The target was an SH3 domain-containing protein with this sequence: MRLAATAATLGAAALIAGLGTVSAQAATTSVVTPNACENFTHPNNSSATYLTNTGTKNMYSGAESSCGVTGYLNPGNIFDAYCWHGNAAGQEWIYGLNSSTGKAGWVYAPSIVKVSGTLNPCNG

The starting binder was an antibody Fv: VH: EVQLQQSGAEIVRSGASVKLSCAASGFTITTYQMHWVKQRPEQGLEWIGWIVPFNGFTAYAPKFQGKATMTADTSSNTAYLQLSRLTSEDTAVYFCNGVSLSRNYRGKTYWGQGTTLTVSS VL: DVLMTQTPLSLPVSLGDQASISCRSSQSLVNDVGNNALEWYLQKPGQSPKLLIYKASNRFSGVPDRFSGSGSGTDFTLKISRVEAEDLGVYYCFQRFGQPHTFGGGTKLEIK

Folding the sequences together gives this model.
Amino acid sequence: MRLAATAATLGAAALIAGLGTVSAQAATTSVVTPNACENFTHPNNSSATYLTNTGTKNMYSGAESSCGVTGYLNPGNIFDAYCWHGNAAGQEWIYGLNSSTGKAGWVYAPSIVKVSGTLNPCNG
Amino acid sequence: EVQLQQSGAEIVRSGASVKLSCAASGFTITTYQMHWVKQRPEQGLEWIGWIVPFNGFTAYAPKFQGKATMTADTSSNTAYLQLSRLTSEDTAVYFCNGVSLSRNYRGKTYWGQGTTLTVSS
Amino acid sequence: DVLMTQTPLSLPVSLGDQASISCRSSQSLVNDVGNNALEWYLQKPGQSPKLLIYKASNRFSGVPDRFSGSGSGTDFTLKISRVEAEDLGVYYCFQRFGQPHTFGGGTKLEIK
Repeated sequence: MRLAATAATLGAAALIAGLGTVSAQAATTSVVTPNACENFTHPNNSSATYLTNTGTKNMYSGAESSCGVTGYLNPGNIFDAYCWHGNAAGQEWIYGLNSSTGKAGWVYAPSIVKVSGTLNPCNG
Repeated sequence: EVQLQQSGAEIVRSGASVKLSCAASGFTITTYQMHWVKQRPEQGLEWIGWIVPFNGFTAYAPKFQGKATMTADTSSNTAYLQLSRLTSEDTAVYFCNGVSLSRNYRGKTYWGQGTTLTVSS
Repeated sequence: DVLMTQTPLSLPVSLGDQASISCRSSQSLVNDVGNNALEWYLQKPGQSPKLLIYKASNRFSGVPDRFSGSGSGTDFTLKISRVEAEDLGVYYCFQRFGQPHTFGGGTKLEIK
């Protein structure tokens, strides 16, 4: 069960770099093709809503910072959370709908604060 | 009973400021996004903006930036709308509207009865 | 800004008639999960607006089933199957898709 969001690690860029803490010693190729963005099944199985803890947060096409940005969660936007996923790097990510803008995507869980409801894992 | 009770009618001179209130009972405003709406005589409804009392964040329609200031006092469970540098264009009825932060009630909304503001020269 | 255009501006009816009110948005109101972020309100004289329909087609609690909403994307319709005296007033569509949120210009439903 996912615990309460930790506000300790904000700043998507730093957390994104932290996700890649292994920081592969060698960037691999002369033609840099990013690995496929980790996207996970995201059923709407929860009742939770979230707000940002500070400033604007990125919303991503998958549960890691290497994915494309699909939108933004601005201060005061209401994020309808569908489910959470622990990615391969051990980071917790939440899929949902920004009901204030109509954009859906993954948000790094420590960057947002639950204000109502219950959040369930994406795999059930 | 859930209720949004707005302050009484105001007559205020041009150039002054006014602060309108919207007091909630039966729910806590920190679980709501509080909206304000303007309605001029014989004109439609205009969205002014919202405040989220939980964290104090606001959004304003561009037309109202610099004109309107929304605040909330969680200890009195009251949202406020301040209007500055009043002109005759500010003569209107102002409604508050609470929209639940709970997604189970996204269609659930409460309206205040409206406050009539008249700006006199 | 999303422009909301309502027609007609005035809709005279006899009690028991059907009524149909149109709302067109300047851009699609379909969010990323497939819902239309459109609401319909009724405002009676001297009263606050009251929610009738949300997500384009869902009746709000307590709203009679003679009210129905339809449409998707940019074209939306509110229908009243049998107009009653309590239905008279001004109807507004309202979009929650983007900020600033915007209302249509209103449609006055009135007796012929």

In the starting model, the site had three parts. VH Q33 and CDR-H2 gathered around the target's P75–I78 loop, CDR-H3 reached T49, D80 and V115 on its strands, and CDR-L1 lay against Y82, L97 and G102–A104. Binder residues carry a VH or VL prefix and are numbered sequentially along each chain; unprefixed residues are the target's. All complexes were modelled, and every binding outcome was predicted from them, not measured.

## Step 1: VH 101 and VL 96

The starting design received L to K at VH position 101 and R to K at VL position 96. The leucine had packed against I78 and V115, its backbone hydrogen-bonded to T49; the arginine had grazed S99 and S100. Predicted affinity was far lower, and both substitutions were dropped. No reliable pose emerged, though a charge probably suited the leucine's hydrophobic patch poorly.

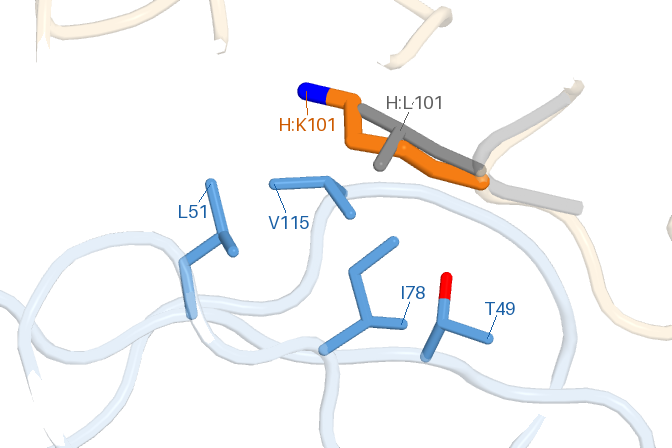
L to K at VH position 101, with the old side chain gray, the new one orange, and target T49, L51, I78 and V115 blue. Dashes in these pictures mark polar contacts in a single prediction; only those that persist from model to model count as bonds in the text.

## Step 2: VH 52 and VH 103

V to N at VH position 52 accompanied R to K at VH position 103. The valine had touched G76, while the arginine had hydrogen-bonded to N44 and the A81 backbone and contacted S47, T49, D80 and Y82. The pair was computed to be unfavorable and was discarded. Asparagine bonded to the G76 backbone; lysine added a bond to the S46 backbone but lost T49 and Y82. The new bonds may not have repaid the lost packing.

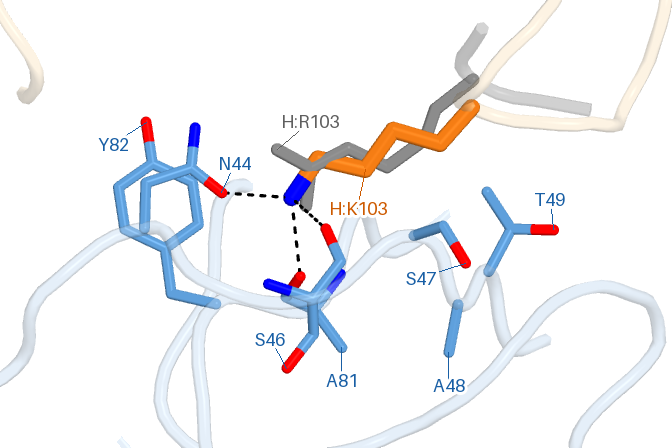
R to K at VH position 103, beside target N44, S46, T49 and Y82.

## Step 3: VL 33 and VL 101

This step combined V to L at VL position 33, which rested on Y82 and L97, with H to F at VL position 101, which lacked steady contacts. The modelled interaction got weaker, so the start remained the current lead. Leucine only brushed L97, perhaps fitting less well than compact valine, and phenylalanine found no lasting partner.

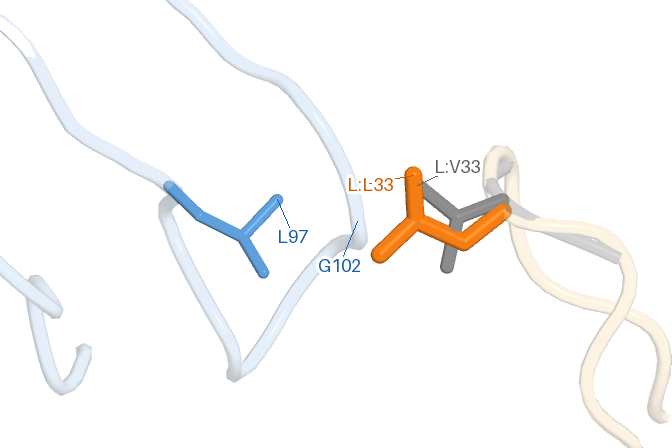
V to L at VL position 33 near target L97 and G102, with the old binder overlaid on the new pose.

## Step 4: VH 54 and VH 101

F to L at VH position 54 and L to M at VH position 101 altered two neighbors of V115, which also touched L51 and I78, respectively. Predicted affinity was essentially unchanged, and neither was kept. VH L54 made only faint contact, whereas methionine preserved its predecessor's contacts and added L51. Loss and gain may have cancelled.

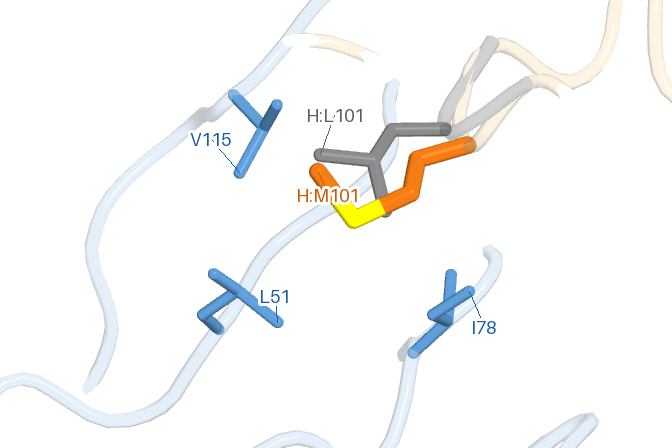
L to M at VH position 101, with target L51, I78 and V115.

## Step 5: VH 55 and VH 105

Next came N to I at VH position 55, which grazed L51 and T52, and Y to R at VH position 105, which had no stable contact. The variant was predicted to bind better and became the current lead. Isoleucine packed against N53, VH F54 lost L51, and arginine remained unengaged. Closer nonpolar packing by isoleucine was a plausible cause, but neither substitution was tested alone.

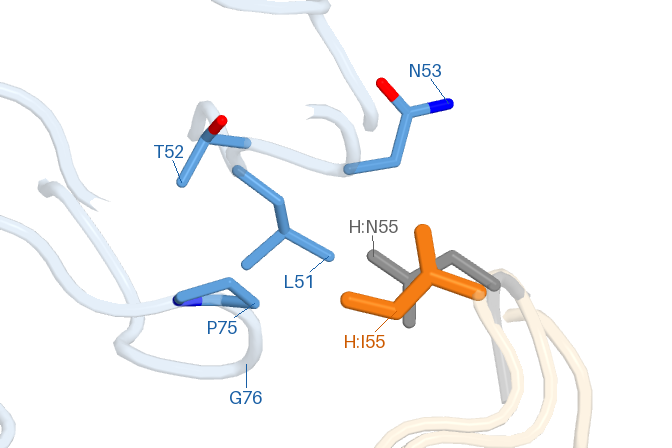
N to I at VH position 55, among target L51, T52, N53 and P75.

## Step 6: VL 97

A single substitution, F to N at VL position 97, replaced a CDR-L3 ring that skimmed S100, T101 and G102. The modelled interaction got stronger, and the change was carried forward. Asparagine touched the same residues just as lightly, while VH L101 gained L51. A small polar side chain may have suited this polar loop better, although the local contacts showed no difference.

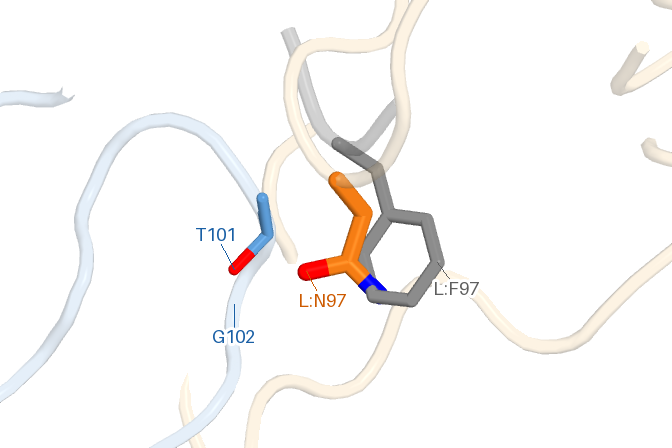
F to N at VL position 97, next to target T101 and G102.

## Step 7: VH 106 and VL 33

R to K at VH position 106, the salt-bridge partner of D80, was paired with V to A at VL position 33, over Y82 and L97. The pair was computed to be neutral and was not adopted. Alanine retained only L97. Lysine disengaged, but VH R105 took over the salt bridge, possibly cushioning the loss.

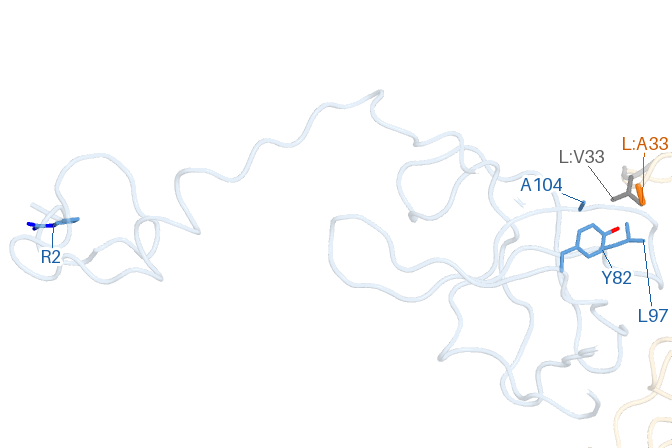
V to A at VL position 33, with target Y82, L97 and A104.

## Step 8: VH 101 and VL 99

The substitutions were L to Q at VH position 101, then packed against L51 and I78, and Q to Y at VL position 99, loosely touching N77 and S100. They were predicted to weaken binding greatly and were rejected. The pose was too uncertain to assign contacts, but a polar amide on the hydrophobic patch may have been costly.

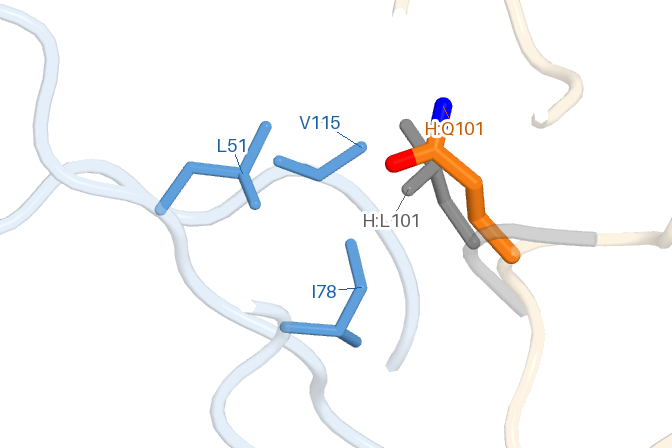
L to Q at VH position 101, near target L51, I78 and V115.

## Step 9: VH 55 and VL 97

I to T at VH position 55 came with N to Y at VL position 97. In the current lead, the isoleucine contacted L51, N53 and P75, and the asparagine brushed S100–G102. Predicted affinity was much lower, and the current lead stood. Threonine kept only a slight touch on L51, while tyrosine gained nothing. Lost nonpolar packing, the return of an aromatic ring, or both could have been responsible.

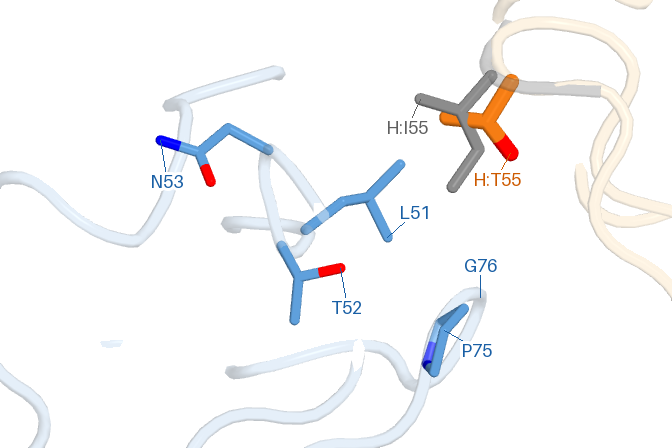
I to T at VH position 55, beside target L51, N53 and P75.

## Step 10: VH 101 and VH 106

L to I at VH position 101, against L51 and I78, was combined with R to K at VH position 106, opposite D80. The modelled interaction held roughly steady, and neither was retained. Isoleucine kept the T49 bond and packed on I78 and V115, apparently an adequate aliphatic replacement. VH R105 again picked up D80 as lysine let go.

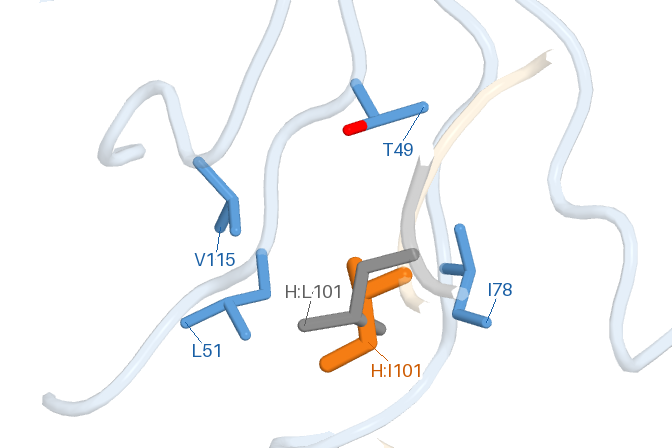
L to I at VH position 101, with target T49, L51, I78 and V115.

## Step 11: VH 101 and VL 97

L to G at VH position 101 removed the side chain lying on L51 and I78, while N to Y at VL position 97 placed a ring beside S100–G102. The variant was predicted to bind far worse and was set aside. Both new residues made only marginal contact, and the pose shifted, breaking hydrogen bonds from VH Q33 to G76 and VH R103 to N44. The leucine may have anchored the pose, although tyrosine could also have contributed.

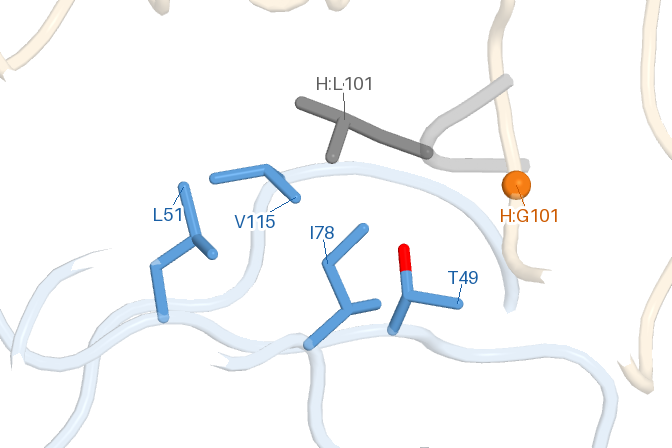
L to G at VH position 101, near target T49, L51, I78 and V115.

## Step 12: VH 57 and VH 101

F to I at VH position 57, which lay against P75, joined L to W at VH position 101, on L51 and I78. The combination was computed to be strongly unfavorable and was dropped. Both residues kept those contacts and tryptophan added V115, but VH R106 lost its D80 salt bridge. Tryptophan's bulk may have disturbed CDR-H3, or P75 may have needed an aromatic partner.

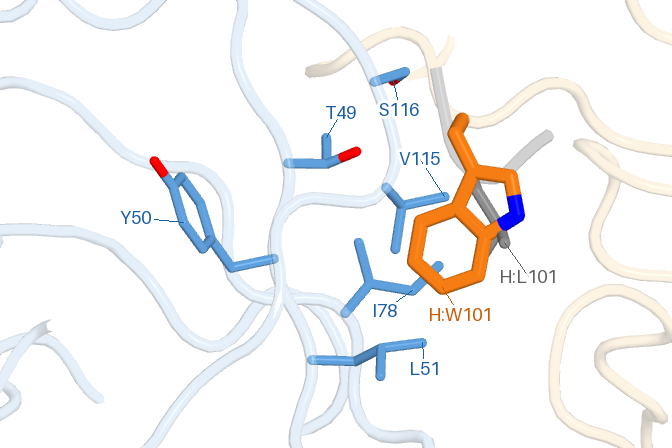
L to W at VH position 101, among target T49, L51, I78 and V115.

## Step 13: VH 52 and VH 103

V to T at VH position 52, beside G76, was tried with R to L at VH position 103, which hydrogen-bonded to N44, S46 and A81. Predicted affinity stayed about level, leaving the current lead in place. Leucine contacted only S47, but threonine both packed against G76 and bonded to its backbone, and VL Q99 bonded to the S100 backbone. These gains may have offset the losses.

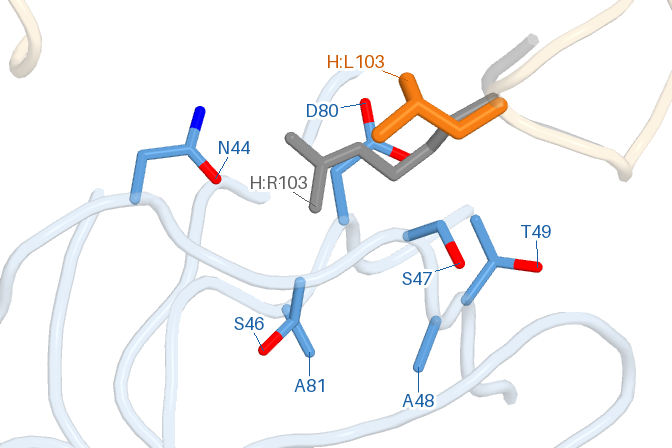
R to L at VH position 103, with target N44, S47, D80 and A81.

## Step 14: VH 54 and VH 103

F to M at VH position 54, on V115, accompanied R to K at VH position 103, which bonded to N44, S46 and A81 and touched S47, T49 and D80. The pair was predicted to strengthen binding and entered the current lead. Methionine retained V115, and lysine kept everything except T49, so the contacts did not explain the gain. Given step 2, the outcome with lysine apparently depended on the accompanying substitutions.

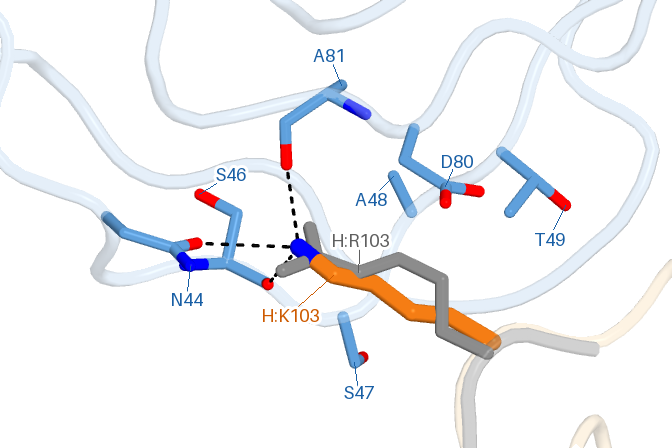
R to K at VH position 103, near target N44, S46, D80 and A81.

## Step 15: VH 57 and VL 101

F to L at VH position 57, against P75, was made with H to T at VL position 101, now grazing S100. The modelled interaction got much weaker, and both were rejected. Leucine still touched P75, but threonine had no steady contact. VH R106 traded I78 packing for a bond to S99, and VL D32 lost its packing on G102. As in step 12, losing an aromatic face against proline may have mattered, though that change was never isolated.

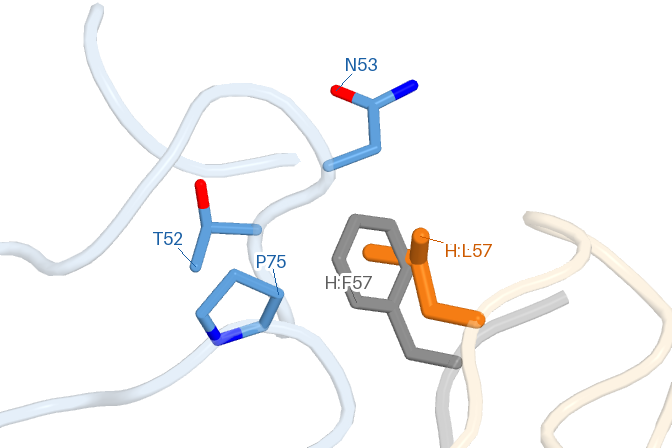
F to L at VH position 57, beside target T52, N53 and P75.

## The resulting design and the target's preferences

The best design had these sequences: VH: EVQLQQSGAEIVRSGASVKLSCAASGFTITTYQMHWVKQRPEQGLEWIGWIVPMIGFTAYAPKFQGKATMTADTSSNTAYLQLSRLTSEDTAVYFCNGVSLSKNRRGKTYWGQGTTLTVSS VL: DVLMTQTPLSLPVSLGDQASISCRSSQSLVNDVGNNALEWYLQKPGQSPKLLIYKASNRFSGVPDRFSGSGSGTDFTLKISRVEAEDLGVYYCFQRNGQPHTFGGGTKLEIK

It combined F to M at VH position 54, N to I at VH 55, R to K at VH 103, Y to R at VH 105 and F to N at VL 97. Its predicted affinity was far higher than that of the start.

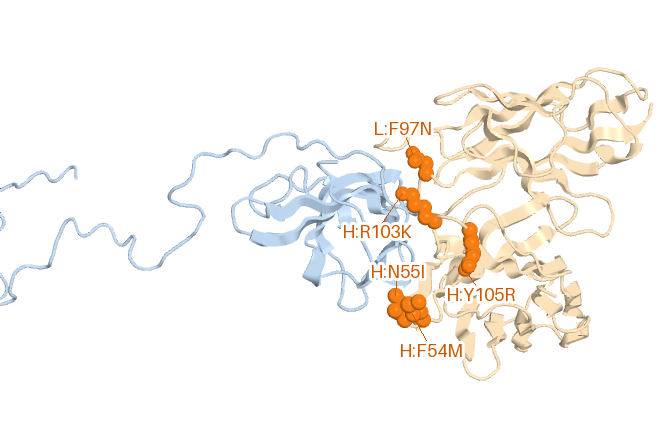
The final complex, with the target pale blue, the binder pale orange and side chains differing from the start as orange spheres.

Because most substitutions came in pairs, most preferences remained inferences. The predictions favored a medium-sized hydrophobic residue (L, I or M) at VH 101 over L51, I78 and V115, with isoleucine at VH 55 and phenylalanine at VH 57 nearby. They also favored methionine at VH 54 together with lysine at VH 103, an arginine at VH 105 or 106 to pair with D80, a compact residue at VL 33, and small, polar asparagine at VL 97. VH Q33, VH W50, VL N31 and VL D32 also supported the interface but were never varied.

The predictions argued against lysine, glutamine, glycine or tryptophan at VH 101, aliphatic replacements at VH 57, aromatic rings at VL 97 and, more tentatively, replacing VL H101.